Substitutions in an antibody Fv designed against PtsH

We start with an antibody Fv modelled against PtsH, a bacterial phosphocarrier protein. It sits across the target's strands and neighbouring loops, with both variable domains making contact. All structures and binding effects here come from computation rather than measurement.

Target: MTDYKILSRTTTIKNALGMHARPAAMIAKLALNATAAIWIGDGENRADASSIIDMLSLGCPKGYEVTLEAENEADMPILDSIKDIIDKGFGENLDG

Starting design: VH: QVQLVQSGAEVKKPGASVKVSCKASGYTSTKQFIHWVRQAPGQGLEWMGYINPQRGTTKYAQNFQDRVTMTRDTSISTAYMELSRLRSDDTAVYYCARDGPGLVFSKFLEYWGQGTTVTVSS VL: DIVMSQSPSSLSASVGDRVTITCKSSQSIYDSELKRNRLAWYQQKPGKSPKLLIYWASNRASGVPDRFSGSGSGTDFTLTISSLQPEDFATYYCQQSLNSVTFGQGTKLEIK

Modelled complex:
Amino acid sequence: MTDYKILSRTTTIKNALGMHARPAAMIAKLALNATAAIWIGDGENRADASSIIDMLSLGCPKGYEVTLEAENEADMPILDSIKDIIDKGFGENLDG
Amino acid sequence: QVQLVQSGAEVKKPGASVKVSCKASGYTSTKQFIHWVRQAPGQGLEWMGYINPQRGTTKYAQNFQDRVTMTRDTSISTAYMELSRLRSDDTAVYYCARDGPGLVFSKFLEYWGQGTTVTVSS
Amino acid sequence: DIVMSQSPSSLSASVGDRVTITCKSSQSIYDSELKRNRLAWYQQKPGKSPKLLIYWASNRASGVPDRFSGSGSGTDFTLTISSLQPEDFATYYCQQSLNSVTFGQGTKLEIK
């Protein structure tokens, strides 16, 4: 039996201010180490996780579900690190 | 509306290379992958690979890994597929295709070019 | 690669018939993160490019008549045409996108 690796993860924006410049910069710093693109999207649109401007254009306030997807399975450790900082609310206030 | 317009038919000899172009017009985005799919006469669809136009990164099907090169020129919204060391069984219609705006992460192919016939004969 | 097997390879049917075409994957193509089956169906008429009919196993693409429906989950999928029309003469392909892209071998539908 061969299990193909799923290259996507789903999470929810948890911090009160949502996807603003500081969270976008934290994500981009991690994503710049990837060998190919890592994408973050809301089901309708996606942004390259290495592009602060793309991610700010996506928006994503508190409570939005987002999907992360890697083009290359070698980048899954980086993708999981990005998911982890989102899960922790970027170390920001969760309640406003 | 998206339109993908491909370069014209090619006749090649075994051992040569062919480069097919695919120009996007209408709504277009460098965030959408461009795929290449071929179909030999009377046969099914065979996926060859894709290119991420924003990064230029590629993924190739294993059968084509050492003979195919996919590139793009984002300034003219054009993708290219080059197949080298042609043999007679490379005779096929070659399609470019991309996913639509509402199919993020799907890799489902909503928009297709008209196809480019490549004939390889001695 | 995930192998996609279609059945039957060809069939003949009359206008008004209900037609079913099946597609089986060599392993599950359910994406547990997206909670979606990564399966599409395409229609191809002779001399034409393929046309997307169904995506995410059951969602009808824009402009596709409602006589076309998709169902199934995991490894077993079905395309149904509820009342066959003369313009439905074509070859139909399933496609998975969980790991790369692979197509089924095709099902040729001929109208009696």

Numbering is sequential along each chain. Binder residues carry VH or VL, and unlabelled residues are the target's. VH Lys31, VH Phe33 and VH Phe105 gather around Trp39, while CDR-H2 reaches Asp48 and Glu71. VH Lys107 and VL Arg38 pair with Glu69, and VL also covers the stretch from Tyr4 to Thr10.

Our first variant is VH N52Q + VL L34F. VH Asn52 lies against Glu71 and hydrogen bonds to it, and VL Leu34 rests on Thr67. The pair is predicted to strongly disfavor complex formation, so we keep the starting design as the parent sequence. No reliable pose emerges. Both side chains grow, making crowding plausible, but we cannot separate their effects.

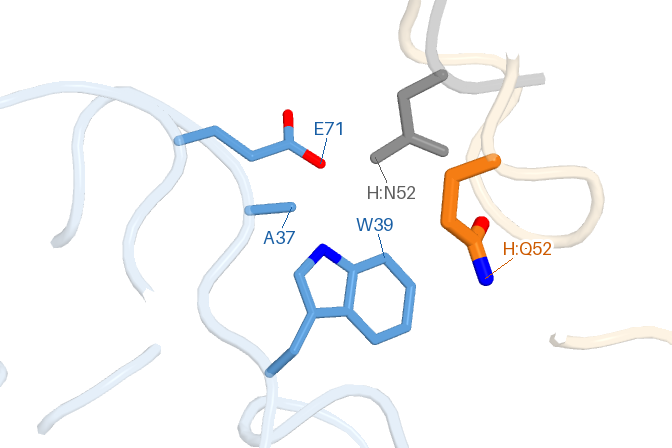
VH N52Q near Ala37, Trp39 and Glu71, with the old side chain gray, the new one orange and target residues blue. Dashes in these pictures mark polar contacts in a single prediction; the discussion ignores those that don't recur across predictions.

Next is VH V104Q, at a CDR-H3 valine touching Gly43 and Arg46. In silico, affinity is about on par with the parent sequence, which we retain. The glutamine contacts Gly41 and Gly43 and hydrogen bonds to the backbones of Gly43 and Asn45. Those bonds may only repay the cost of taking an amide out of water.

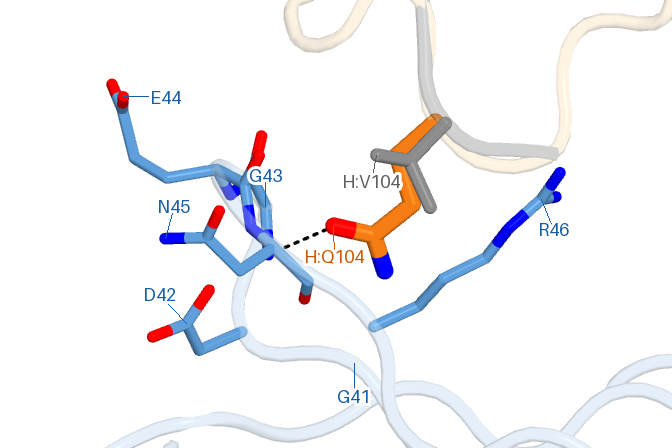
VH V104Q beside the target stretch from Gly41 to Arg46.

Now take VH Q32S + VL E33S. VH Gln32 grazes Arg46, while VL Glu33 lies along Ile6, Ser8 and Arg9 and hydrogen bonds with Thr10. By the model's reckoning, this is a weaker binder, and we set it aside. Its pose is uncertain. Serine may be too small to cover the glutamate's patch, though either substitution could be responsible.

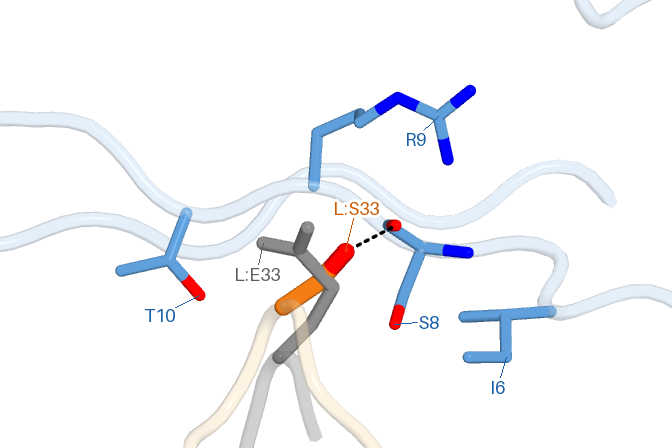
VL E33S with Ile6, Ser8, Arg9 and Thr10.

VH R55V replaces a CDR-H2 arginine that touches Ala37, forms a salt bridge with Asp48 and hydrogen bonds to Ser50. The complex is expected to be far looser than with the parent sequence, so arginine stays. We have no dependable pose, but a short, nonpolar valine can supply neither polar interaction, which probably explains the loss.

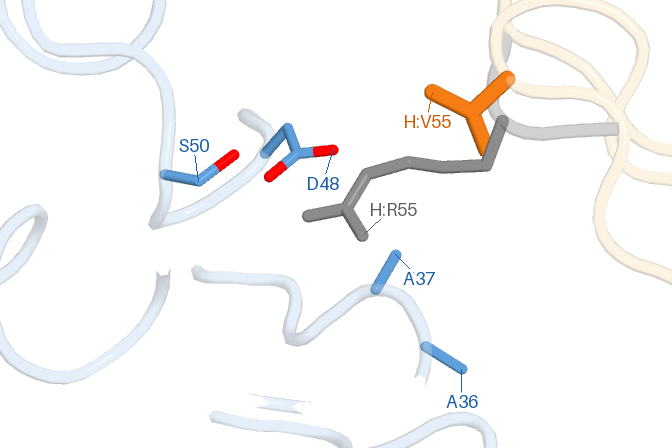
VH R55V laid onto the earlier design's pose, with Ala36, Ala37, Asp48 and Ser50.

VH P101R changes a CDR-H3 proline that only brushes Glu44. After this substitution, the binder is predicted to bind tighter, and the variant becomes the parent sequence. The arginine also just brushes Glu44, so direct contacts do not explain the gain. Positive charge near an acidic target loop might help, as might a freer backbone.

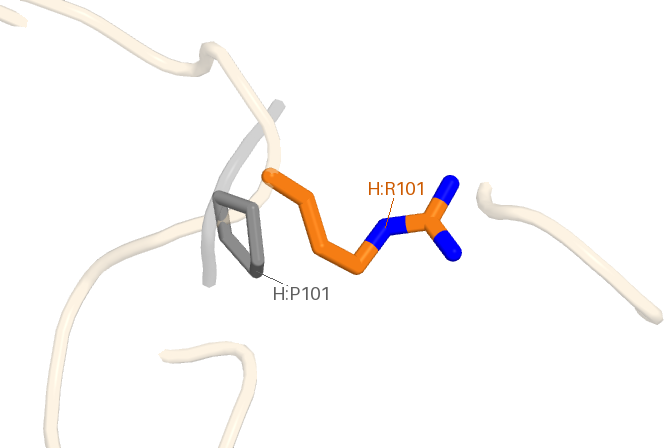
VH P101R, with no target residue close enough to be drawn.

In VH N52R + VH Q54R, the original amides hydrogen bond to Glu71 and Asp48, respectively. Our model estimates that the pair greatly diminishes binding, and neither is kept. The variant cannot be placed with confidence. Arginines would complement those acids in charge, but may be too bulky, or repel each other and nearby VH Arg55.

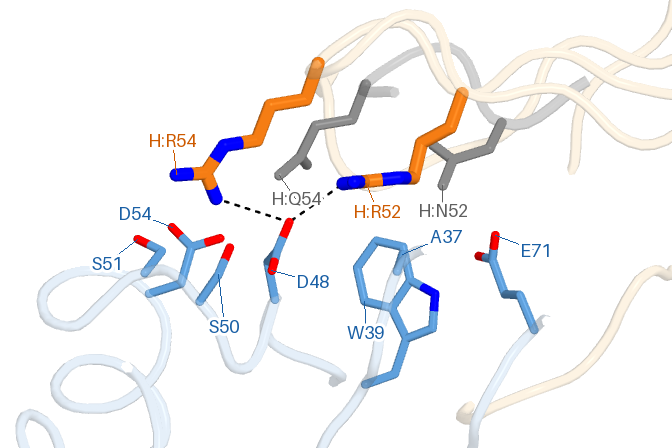
VH N52R + VH Q54R among target residues including Trp39, Asp48, Asp54 and Glu71.

Consider VH N52E + VH D99N. VH Asn52 bonds to Glu71, and VH Asp99 forms a salt bridge with Arg46. This combination is predicted to weigh heavily against complex formation, and we drop it. Without a trustworthy pose, we can only infer that placing an acid beside Glu71, neutralizing the partner of Arg46, or both, is costly.

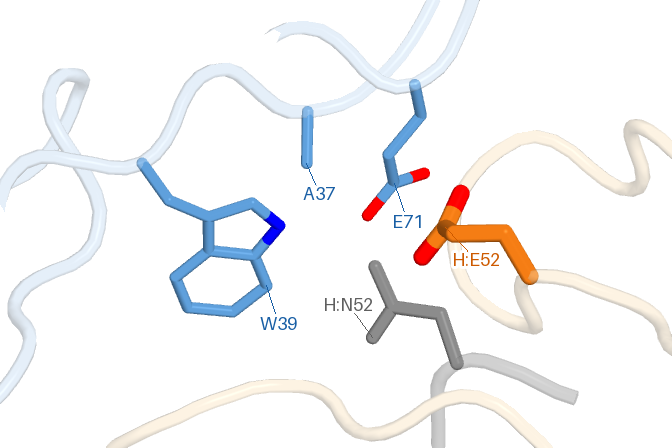
VH N52E with Ala37, Trp39 and Glu71.

We turn to VH T57L + VL S32F. VH Thr57 touches Ala36 and hydrogen bonds to Glu71, while VL Ser32 skims Ile6. Computed affinity declines relative to the parent sequence, which stands. The leucine still meets Ala36 and the phenylalanine settles against Ile6, but the bond to Glu71 disappears, as does that between VH Arg55 and Ser50. Added nonpolar contact apparently fails to cover these losses.

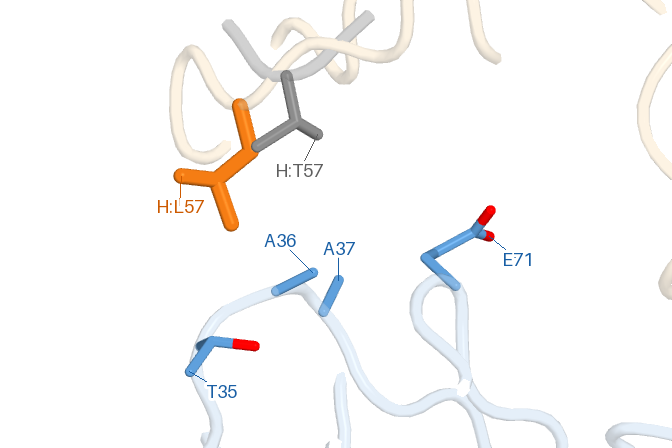
VH T57L with Thr35, Ala36, Ala37 and Glu71.

In VH F33L + VH K107R, the phenylalanine lies against Trp39 and Glu71, and the lysine now scarcely reaches Glu69. The model rates this variant a stronger binder, and both substitutions enter the parent sequence. VH Arg107 forms a salt bridge with Glu69, whereas VH Leu33 only grazes Arg46 and Glu71, and VL Ile2 leaves Tyr4. Arginine's longer reach is an attractive explanation, but neither substitution is tested alone.

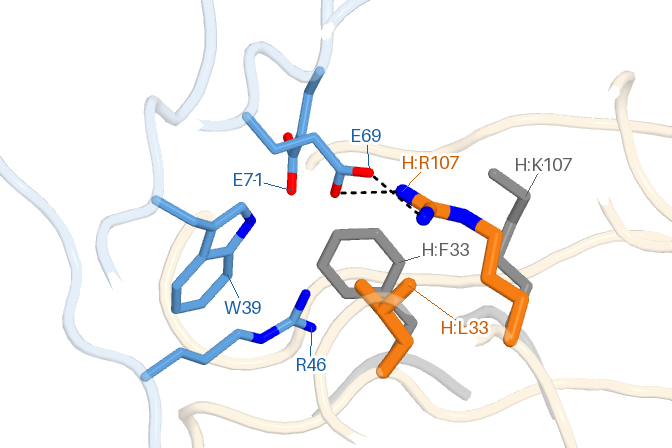
VH F33L + VH K107R with Trp39, Arg46, Glu69 and Glu71.

VL N99L alters a CDR-L3 asparagine with no consistent target contact in the current parent sequence. The resulting complex is predicted to be looser, so asparagine remains. The leucine does rest against Tyr4 and Lys5, which leaves the decline unexplained by contacts. Touching more of the target need not improve a design.

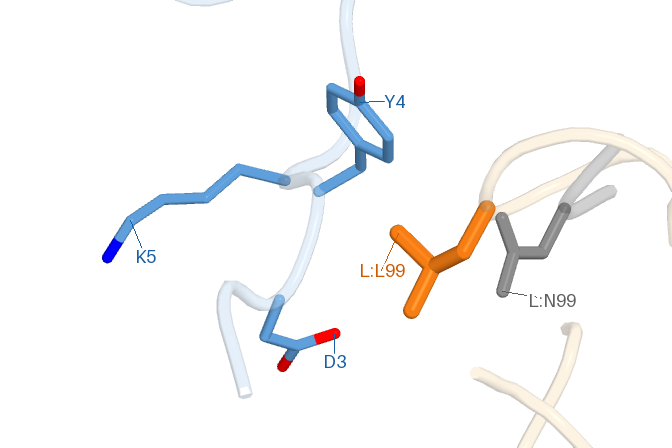
VL N99L with Asp3, Tyr4 and Lys5.

Next comes VH Q54N + VH G102E. Here VH Gln54 hydrogen bonds to the target's Asp54, and VH Gly102 lightly touches Gly43 and Glu44. With these substitutions, the binder is expected to bind more loosely, and we keep neither. The asparagine bonds to Asp48 instead, and the glutamate merely skims Gly43. An acid near Glu44, or the loss of glycine's flexibility, could hurt, though the shorter amide may contribute.

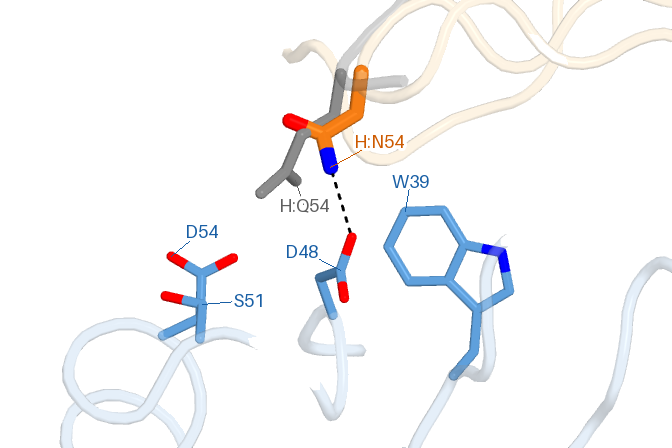
VH Q54N with the target's Trp39, Asp48, Ser51 and Asp54.

VH D99E lengthens an aspartate that, by this stage, has no stable hold on the target. Our model estimates that it boosts binding, and we carry it forward. The glutamate forms a salt bridge with Arg46, and backbone hydrogen bonds appear between VH Leu103 and Asn45 and between VH Val104 and Asp42. VH Lys31 gives up its bond to Arg46, and VL Glu33 a bond to Thr10. The extra methylene plausibly lets the acid reach Arg46 while CDR-H3 settles against the target loop.

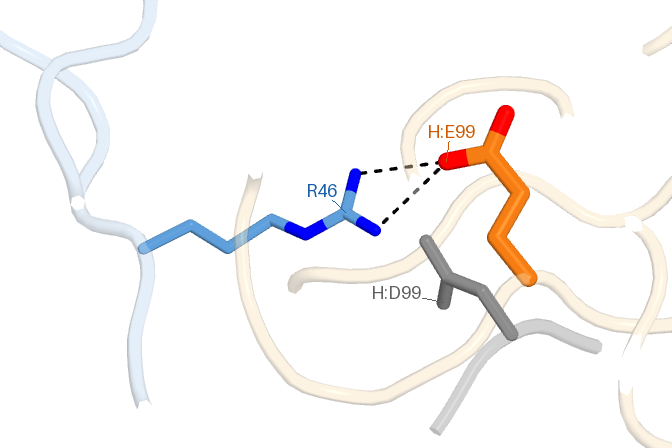
VH D99E with Arg46.

Now consider VH G100P + VH R107K. The glycine's backbone hydrogen bonds to Arg46, and the arginine pairs with Glu69. Together the substitutions are predicted to disfavor complex formation by a wide margin, so the parent sequence stands. Lysine keeps the salt bridge, but proline makes no lasting contact, and VH Arg101 loses its bonds to Glu44 and Arg46. This suggests that proline distorts the loop, although its effect is not isolated.

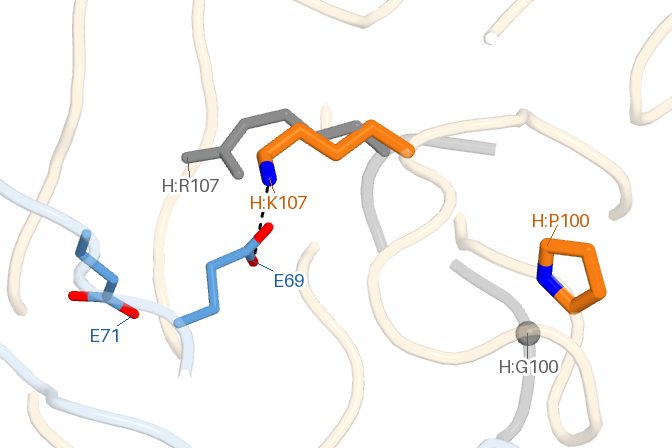
VH G100P + VH R107K, with Glu69 and Glu71 drawn.

VH L103V shortens a leucine that nestles among Trp39, Ile40, Gly41, Arg46 and Thr67, its backbone bonded to those of Asp42 and Asn45. In silico, affinity falls steeply, and leucine is retained. The pose shifts, leaving valine in glancing contact with Gly43 while VH Phe105 moves onto Trp39, Thr67 and Glu69. Valine, shorter and branched nearer the backbone, probably cannot fill the same site.

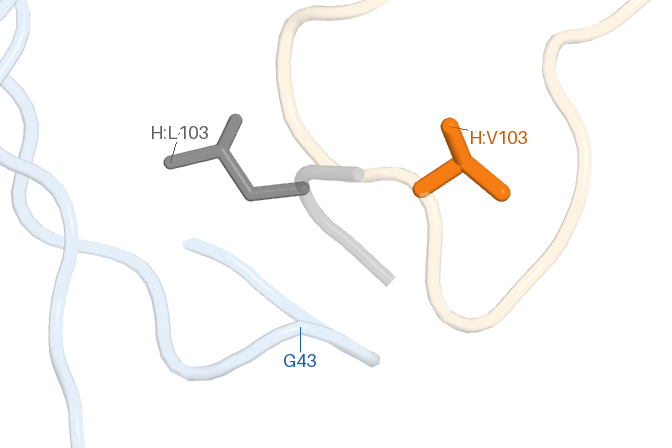
VH L103V near Gly43, with the old binder laid onto the new pose.

We move to VH R101P + VL E33D. VH Arg101 now hydrogen bonds to Asn45, to the Glu44 backbone and, through its own backbone, to Arg46. VL Glu33 lies along Ile6, Ser8 and Arg9. By the model's reckoning, this is a much weaker binder, and it is discarded. The aspartate gains a salt bridge with Arg9, but the pose moves, proline only brushes Gly43 and Glu44, and VH Gly100 and VH Gly102 lose their bonds to Arg46. Disruption of that network is a plausible cause, though both substitutions may matter.

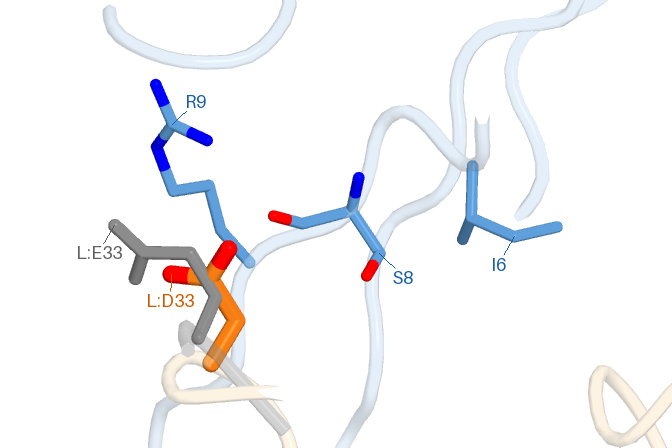
VL E33D with Ile6, Ser8 and Arg9.

VH R101E reverses the charge of that same arginine, the partner of Glu44, Asn45 and Arg46. The complex is expected to be far looser than with the parent sequence, which we keep. In a shifted pose, the glutamate hardly meets Glu44, and Arg46 loses its links to VH Glu99 and VH Gly100. This position seems to need a positive hydrogen bond donor, which neither glutamate nor proline provides.

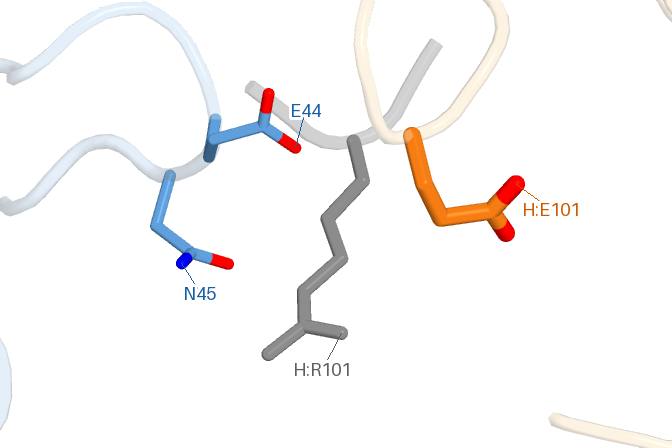
VH R101E with Glu44 and Asn45.

VL R38Y replaces a CDR-L1 arginine that forms a salt bridge with Glu69. Afterwards, the binder is predicted to bind much more loosely, so arginine stays. Tyrosine finds no steady partner, the pose shifts, and VH Glu99 and VH Gly100 let go of Arg46. The VL salt bridge may therefore help position the whole Fv.

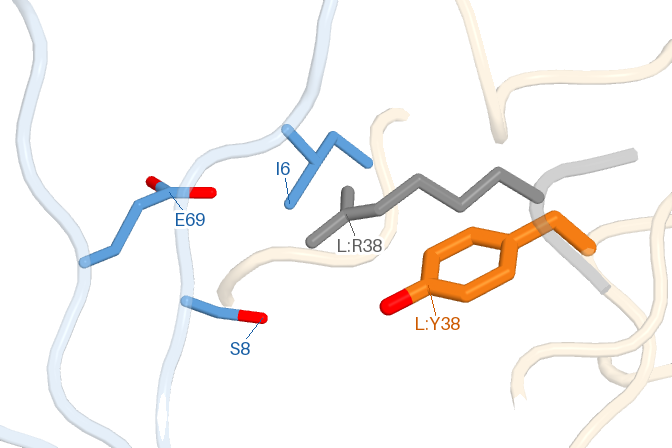
VL R38Y with Ile6, Ser8 and Glu69.

In VH S106K + VL E33D, the serine hydrogen bonds to Glu69, and the glutamate covers Ile6, Ser8 and Arg9. Our model estimates sharply diminished binding, and the pair is not adopted. Lysine touches Glu69 without forming a salt bridge, and VH Leu103 loses its backbone bond to Asn45. The aspartate gives up Ile6 but bonds through its backbone to Thr10. Lysine may crowd a site suited to serine, yet VL E33D, never tried alone, could also be responsible.

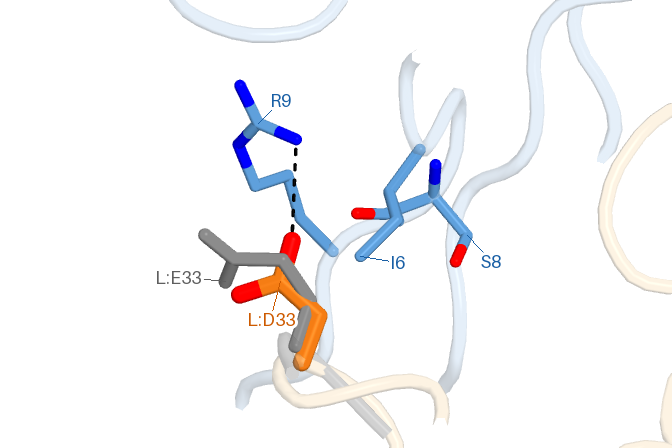
VL E33D in this variant, beside Ile6, Ser8 and Arg9.

The best design overall carries VH F33L + VH D99E + VH P101R + VH K107R, with VL unchanged. It is predicted to bind far better than the starting design, and its interface is modelled with confidence.

Final design: VH: QVQLVQSGAEVKKPGASVKVSCKASGYTSTKQLIHWVRQAPGQGLEWMGYINPQRGTTKYAQNFQDRVTMTRDTSISTAYMELSRLRSDDTAVYYCAREGRGLVFSRFLEYWGQGTTVTVSS VL: DIVMSQSPSSLSASVGDRVTITCKSSQSIYDSELKRNRLAWYQQKPGKSPKLLIYWASNRASGVPDRFSGSGSGTDFTLTISSLQPEDFATYYCQQSLNSVTFGQGTKLEIK

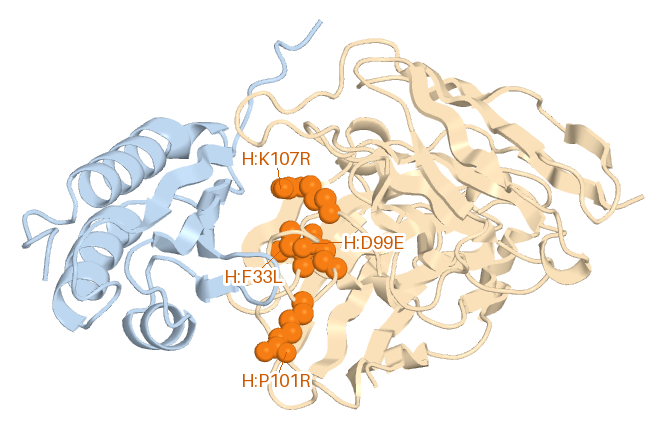
The whole final complex, with the target pale blue, the binder pale orange and side chains that differ from the start as orange spheres.

So what does this target want? The predictions favor a CDR-H3 fitted closely along Trp39 to Arg46. VH Glu99 supplies an acid long enough to reach Arg46, VH Arg101 donates hydrogen bonds to the target loop, and VH Leu103 provides a hydrophobic anchor, while VH Gly100 and VH Gly102 offer their backbones. Around Glu69, the predictions favor the positive charges of VH Arg107 and VL Arg38, alongside the small hydroxyl side chain of VH Ser106. In CDR-H2, they favor VH Arg55 against Asp48, and the compact, neutral, polar VH Asn52 and VH Thr57 against Glu71.

They argue against shortening VH Leu103, putting an acid at VH position 101, or giving up the charge of VH Arg55 or VL Arg38. More tentatively, since the evidence comes from paired substitutions, they discourage enlarging VH Asn52, replacing those CDR-H3 glycines or shortening VL Glu33. Added hydrophobic bulk near Tyr4 and Ile6 brings no predicted benefit in the variants tried.